Reading a nanobody interface on an immunity protein

The binder covers a patch where strands, loops and helices of the target meet, mixing acidic side chains, amides and aromatic rings. The target is an Immunity protein 63 domain-containing protein from Pseudomonadota, and the binder is a 120-residue nanobody. All structures and outcomes here are model predictions, so experiments might show something different.

Target sequence: MTKIVQAVNAMISNPDKIKSVVPNGQEFFFIYKDKYKWSILKNEQEDYLLFYYAESMDLDEIINLSNSNWQHLNFIKYAVSEIRTREAAESFSELYTVVSEKAYGIDEMFKDIIADMDEDLPF

Starting binder: QVQLQESGGGLVQAGGSLRLSCAASGSTISVLDMGWYRQAPGKQRELLASINRGGITNYADSVKDRFTISRDNAKNTVYLQINSLKPEDTAVYYCNSFRRDSSPRFEDYWGQGTQVTVSS

Folding the sequences together gives this model.
Amino acid sequence: MTKIVQAVNAMISNPDKIKSVVPNGQEFFFIYKDKYKWSILKNEQEDYLLFYYAESMDLDEIINLSNSNWQHLNFIKYAVSEIRTREAAESFSELYTVVSEKAYGIDEMFKDIIADMDEDLPF
Amino acid sequence: QVQLQESGGGLVQAGGSLRLSCAASGSTISVLDMGWYRQAPGKQRELLASINRGGITNYADSVKDRFTISRDNAKNTVYLQINSLKPEDTAVYYCNSFRRDSSPRFEDYWGQGTQVTVSS
């Protein structure tokens, strides 16, 4: 299991450390542990790509970069199509789901609805 | 493989307006970062405007009050409205798409360009 897959599995297991999720089309930008800036995207070929940004600039700055500035950005790209393992495909797909659900507030919606089961208070 | 075709250029008098179009094929523009550039004779190609896949736009300072980038995902087309044209705006205008989901890092795609000529 590659280091990137181990890191992805750790992020999936610690969703409370995934913060500042910002959608940009079918790409989601996020911060892990208040420090590590990432984005994850699913392309037209059903490939999952994970980008790590080795930059001091904020996510908002990265999202707003023009096309020409992307050529000078310090990032590393990880693609399931390049790793070519079932573990990577499963892990990246799951991370995409976790991050997308955070972007749309799905966990908060479920928590609110499920709390209706507790409305029968003892008094 | 993304293919881009610009249209809408031509001869216009100073103060006039044109709407440039960039029709894309081979991929949907909703997963691409798109931009407009121009190149005048003897000058370097310069970025004028961009629109990312989430719809966020950016403009060069020289044109931000006169040019507007927009897109129509249903027509797979990006537009550049160019207003209050000056002779200095005379150039070949290029559409660009940029995708980060290709190997090794990213790929650029360019159209063949459309000529804009502004007479005084």

Numbering runs sequentially along each chain, without an antibody scheme. Mutations are always in the binder, and each candidate is built from and compared with the incumbent, the best design so far.

1. In CDR3, R99 forms a salt bridge with target E44. What does R to K at position 99 do? Result: The candidate scores about level with the incumbent, which stays. Lysine keeps the salt bridge, suggesting that either positive side chain can serve this glutamate.

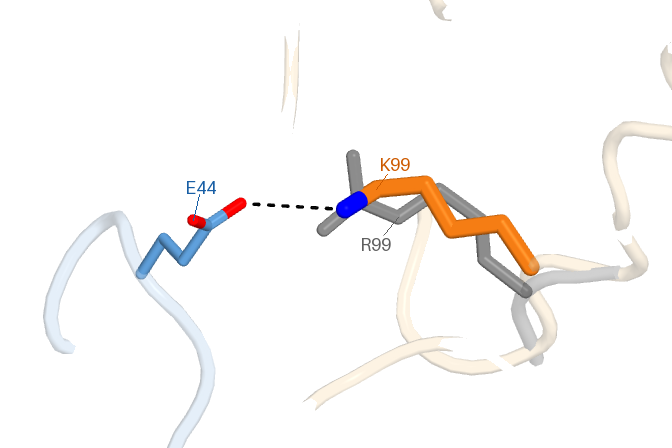
R to K at position 99 beside target E44, with the old side chain gray, the new one orange and target residues blue. Throughout, dashed lines are the polar contacts of just the one model drawn; some don't hold up in repeat predictions, and the text doesn't count them.

2. V31 in CDR1 rests against target E44. How does V to S at position 31 fare? Result: The modelled interface improves, and S31 is carried forward. Serine makes the same contact, so the contacts leave the gain unexplained, though a small polar group may suit a charged neighbor better.

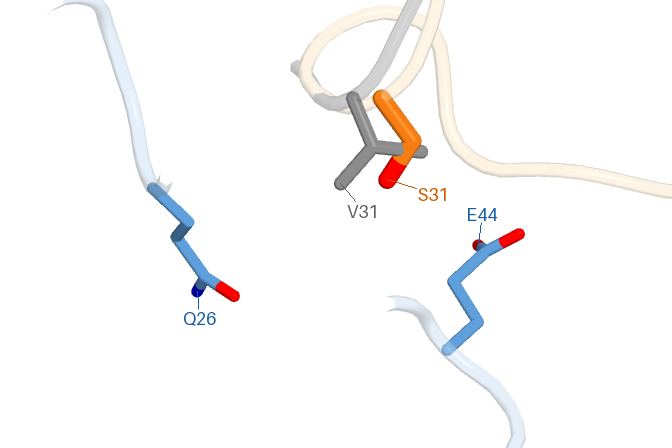
V to S at position 31, with target Q26 and E44.

3. Binder S27 and T28 both hydrogen-bond to target E44, T28 through its backbone as well. What follows from S to D at position 27 with T to S at position 28? Result: Predicted affinity is much lower, and the incumbent stays. D27 puts negative charge near the glutamate, S28 hardly reaches it, and binder R99 loses its salt bridge. Repulsion is a likely cause, although neither mutation is tested alone.

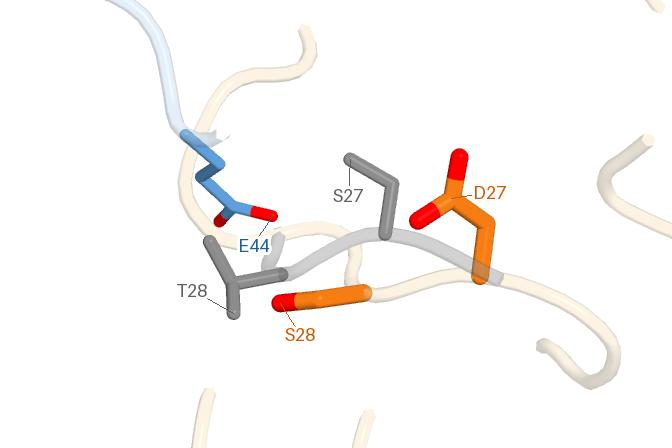
S to D at position 27 and T to S at position 28, with target E44.

4. Binder S31 touches target E44, while N96 in CDR3 grazes target N67. What about S to D at position 31 with N to S at position 96? Result: This candidate scores below the incumbent and is dropped. D31 contacts target N43 and E44 and hydrogen-bonds to the E44 backbone, but it also brings like charges together, which may outweigh that bond. S96 has no steady contact and could share the blame.

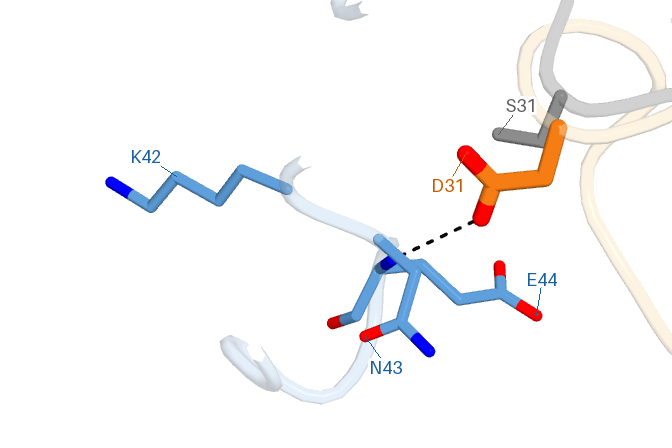
S to D at position 31, with target K42, N43 and E44.

5. S50 in CDR2 only brushes target S66 and N67. How does S to D at position 50 compare? Result: The candidate is more likely to bind, by the model, and becomes the incumbent. Aspartate sits against both residues and hydrogen-bonds to the N67 backbone. Its longer reach toward this uncharged polar site probably offsets the hydrogen bonds lost at binder D33 and N52.

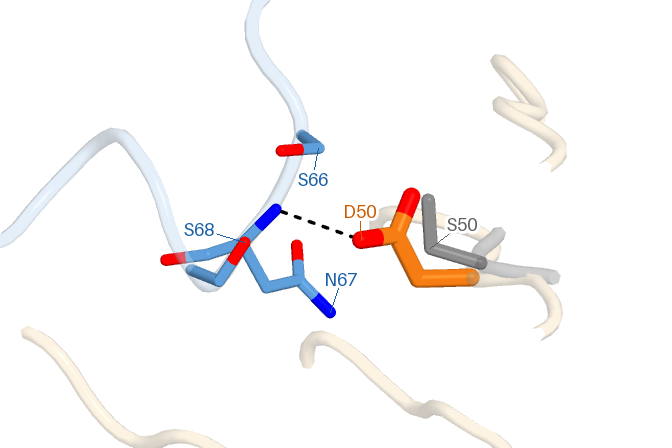
S to D at position 50, with target S66, N67 and S68.

6. Binder T28 hydrogen-bonds to target E44, and D101 in CDR3 bonds to target N43 and touches L49. What comes of T to I at position 28 with D to T at position 101? Result: The modelled interface deteriorates sharply, so neither is kept. I28 lies against E44, retaining only the backbone bond. T101 trades the aspartate's contacts for a backbone bond to target K77. Losing the hold on N43 may be costly, but the pair prevents a firm assignment.

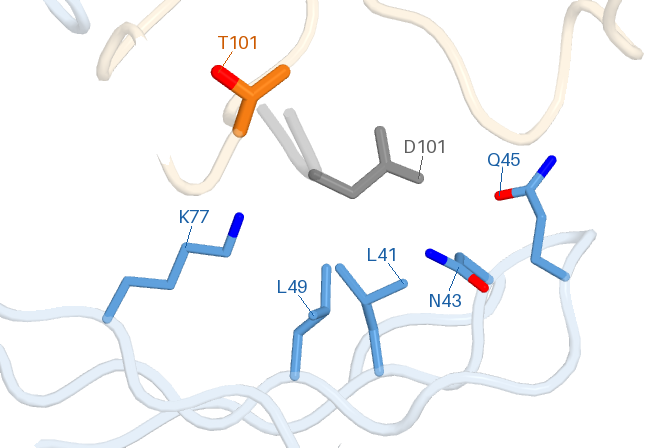
D to T at position 101, with target L41, N43, Q45, L49 and K77.

7. Binder T28 still bonds to target E44, whereas D108 in CDR3 has no steady partner. What happens with T to I at position 28 and D to N at position 108? Result: Predicted affinity is higher, and both mutations enter the incumbent. I28 again keeps the backbone bond, N108 grazes target Q71, and binder R105 gains a backbone bond to target K77. Shedding a negative charge may help near this acidic surface. Isoleucine is evidently tolerable here, pointing to position 101 as the previous candidate's problem.

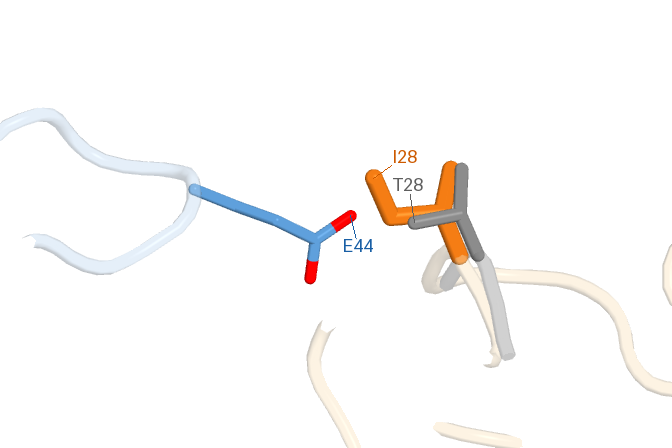
T to I at position 28, with target E44.

8. Binder S31 touches target E44, and R105 rests on target F75 while hydrogen-bonding to L73 and K77. Where do S to V at position 31 and R to S at position 105 lead? Result: The candidate is less likely to bind, by the model, and is set aside. V31 still touches E44, but S105 manages only a faint contact with K77. Both may cost something: valine has already scored below serine at 31, and serine lacks arginine's reach.

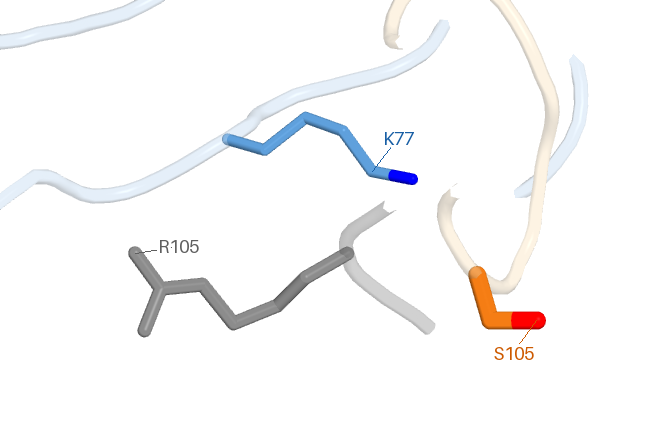
R to S at position 105 near target K77, with the old binder laid onto the new pose.

9. Binder I28 touches target E44 and bonds to it through the backbone, while F98 in CDR3 meets target N67, W70 and Q71. What is the effect of I to S at position 28 with F to L at position 98? Result: The candidate scores above the incumbent and replaces it. S28 keeps the backbone bond, and L98 retains N67 and Q71. Binder F106 now reaches W70, while R100 and N108 gain hydrogen bonds to target Y53 and Q71. Leucine may let CDR3 settle better, though the credit cannot be divided.

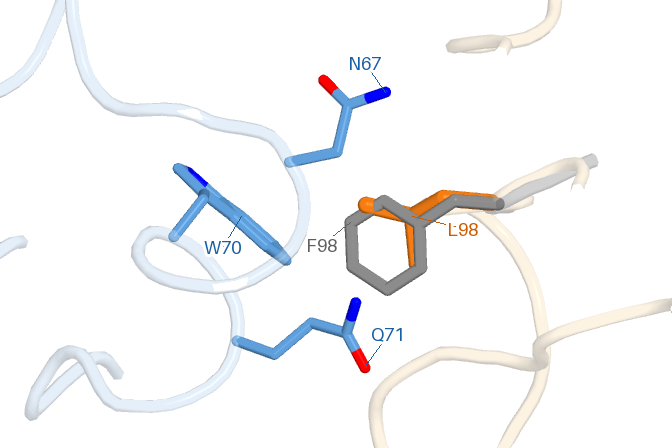
F to L at position 98, with target N67, W70 and Q71.

10. The backbone of G54 in CDR2 hydrogen-bonds to target N24. What does G to T at position 54 bring? Result: Predicted affinity is far lower, leaving the incumbent in place. Threonine touches N24 without that bond, and binder R53 leaves target N24 and L41, pairing with E27 instead. Glycine probably allows a close approach or backbone shape that a side chain hinders.

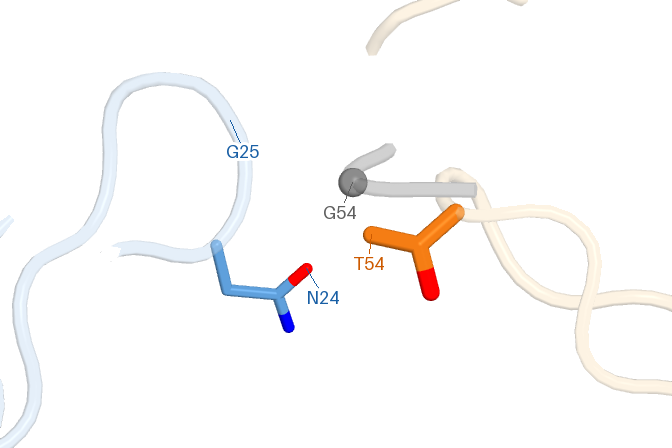
G to T at position 54, with target N24 and G25.

11. Binder N52 and G54 each hydrogen-bond to target N24. How do N to H at position 52 and G to Y at position 54 perform? Result: The modelled interface deteriorates greatly, and the pair is discarded. H52 keeps its bond, while Y54 spreads over target N24, G25, Q26 and L41 but loses the backbone bond. Binder S27 and S28 also lose their bonds to target E44. This fits a need for glycine, although histidine may contribute.

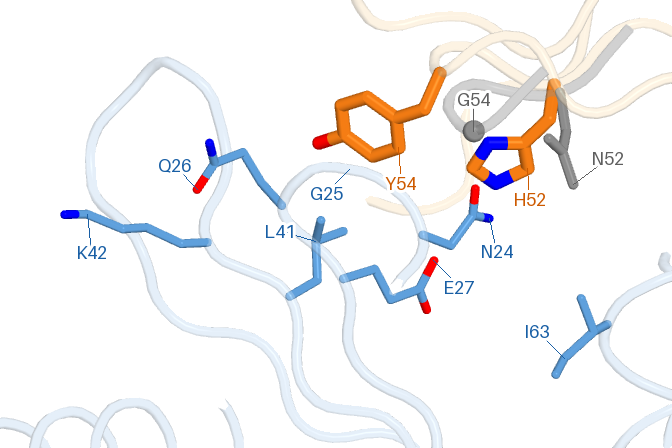
N to H at position 52 and G to Y at position 54, with target residues including N24, G25, Q26 and L41.

12. Binder L98 lies against target N67 and Q71, and the S102 backbone bonds to target K77. What about L to I at position 98 with S to D at position 102? Result: This candidate scores far below the incumbent and goes no further. I98 keeps both contacts, but D102 has no steady partner, and binder R105 also loses its bond to K77. Disruption around that lysine is a plausible cause, though isoleucine's branching could matter too.

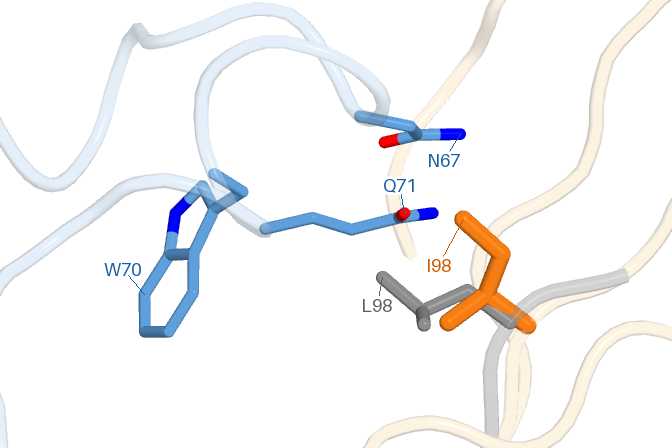
L to I at position 98, with target N67, W70 and Q71.

13. With binder L98 still against target N67 and Q71, what does L to P at position 98 do? Result: By the model, the candidate is much less likely to bind, so leucine stays. Proline touches only N67, binder R99 loses its salt bridge, and D101 loses packing against target N43. The rigid ring probably distorts CDR3.

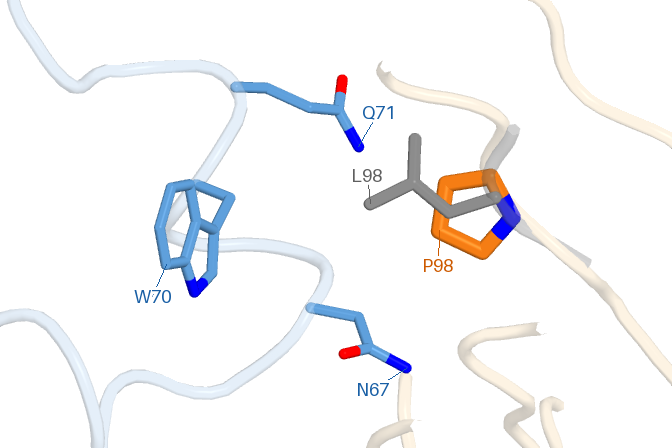
L to P at position 98, with target N67, W70 and Q71.

14. D33 in CDR1 makes only glancing contact with target N67. How does D to V at position 33 turn out? Result: The candidate scores far below the incumbent, which stands. Valine sits against N67, but binder M34 loses its backbone bond to that residue and CDR2 contacts shift. Aspartate may help position its neighbors in a way its own contacts do not reveal.

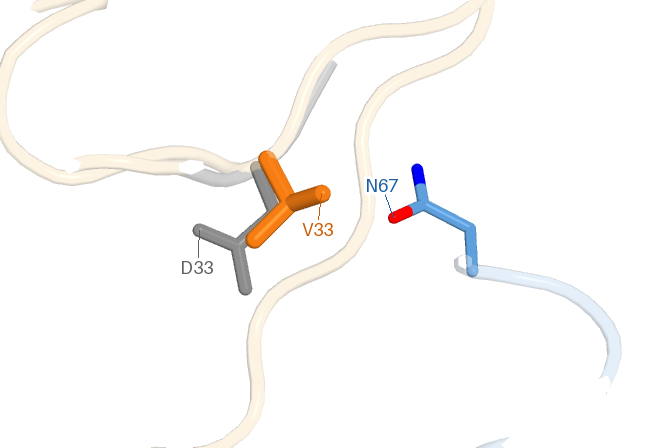
D to V at position 33, with target N67.

15. I56 in CDR2 touches target I63 and N64, while binder R100 forms a salt bridge with target E27, bonds to Y53 and rests on W70. What follows from I to S at position 56 with R to F at position 100? Result: Predicted affinity is much lower, and neither is retained. S56 bonds to N64 but leaves I63, and F100 keeps only W70. A ring cannot replace arginine's charge and hydrogen bonding, which probably adds to any cost at 56.

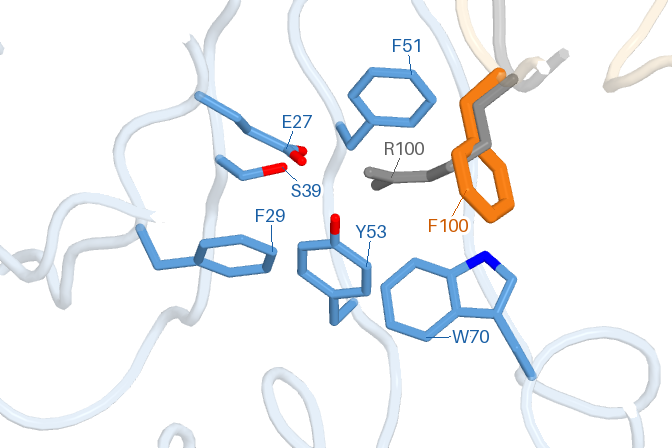
R to F at position 100, with target residues including E27, F51, Y53 and W70.

16. Binder D33 grazes target N67, and D101 bonds to target N43 and touches L49. What happens with D to T at position 33 and D to G at position 101? Result: The modelled interface deteriorates severely, and the incumbent remains. The model cannot place this binder reliably, so no new contacts can be read. Both aspartates may matter, as their other replacements suggest.

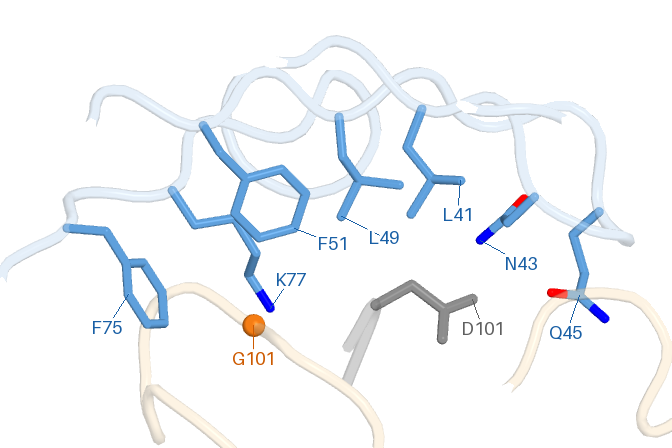
D to G at position 101, laid onto the earlier design's pose, with target residues including N43, L49 and K77.

17. Binder D33 and P104 lightly touch target N67 and K77, respectively. How do D to Q at position 33 and P to A at position 104 compare? Result: The candidate scores far below the incumbent and is dropped. Q33 hydrogen-bonds to N67 and the A104 backbone to K77, yet binder N52 and R53 lose contact with target N24. Either original residue may support a loop shape worth more than the new bonds.

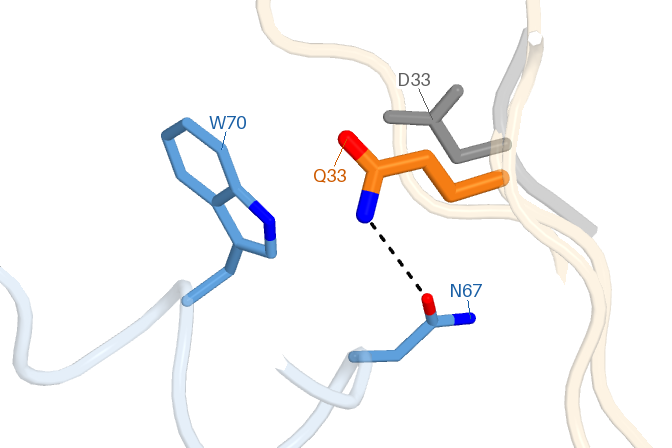
D to Q at position 33, with target N67 and W70.

18. G35 in CDR1 just reaches target N67, and binder L98 contacts N67 and Q71. What comes of G to L at position 35 with L to Y at position 98? Result: The candidate is far less likely to bind, by the model, and the incumbent holds. No trustworthy pose emerges. Two larger side chains may crowd the area around N67, but there are no contacts to confirm this.

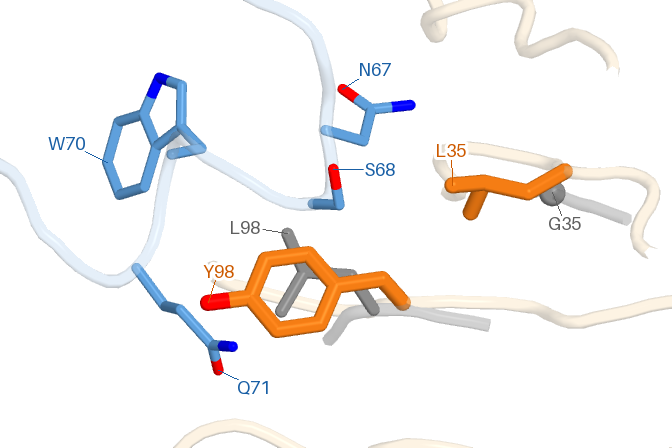
G to L at position 35 and L to Y at position 98, with target N67, S68, W70 and Q71.

The best design is candidate 9, which carries S28, S31, D50, L98 and N108. It scores far above the starting binder, and its predicted interface is confident.

Final binder: QVQLQESGGGLVQAGGSLRLSCAASGSSISSLDMGWYRQAPGKQRELLADINRGGITNYADSVKDRFTISRDNAKNTVYLQINSLKPEDTAVYYCNSLRRDSSPRFENYWGQGTQVTVSS

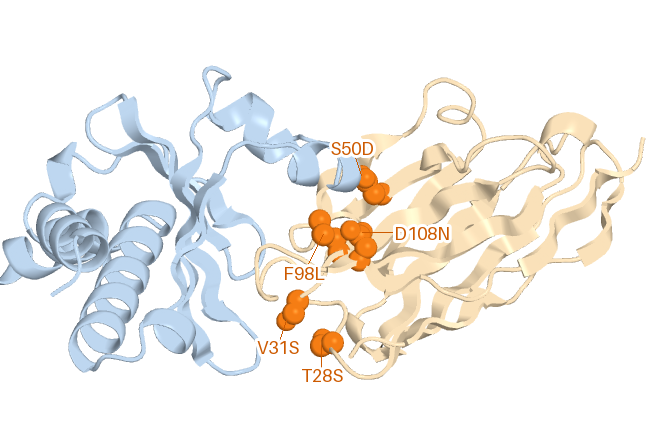
The whole final complex, with the target pale blue, the binder pale orange and side chains that differ from the start as orange spheres.

What does this target want from a binder? Around target E44, the predictions favor small, neutral polar residues at binder positions 27, 28 and 31, with arginine or lysine at 99. In CDR2 they favor aspartate at 50 against target S66 and N67, and glycine at 54 beside target N24. Leucine at 98 suits target N67 and Q71, with asparagine at 108 also bonding to Q71, although both arrive in paired mutations.

Also on paired evidence, the predictions favor keeping binder R100 for target E27, Y53 and W70, D101 for N43, S102 for K77, and R105 for L73, F75 and K77. Binder D33 appears worth keeping despite its faint contact. The model disfavors negative charge near target E44, a side chain at binder position 54, proline at 98, and added bulk at 35 and 98 together.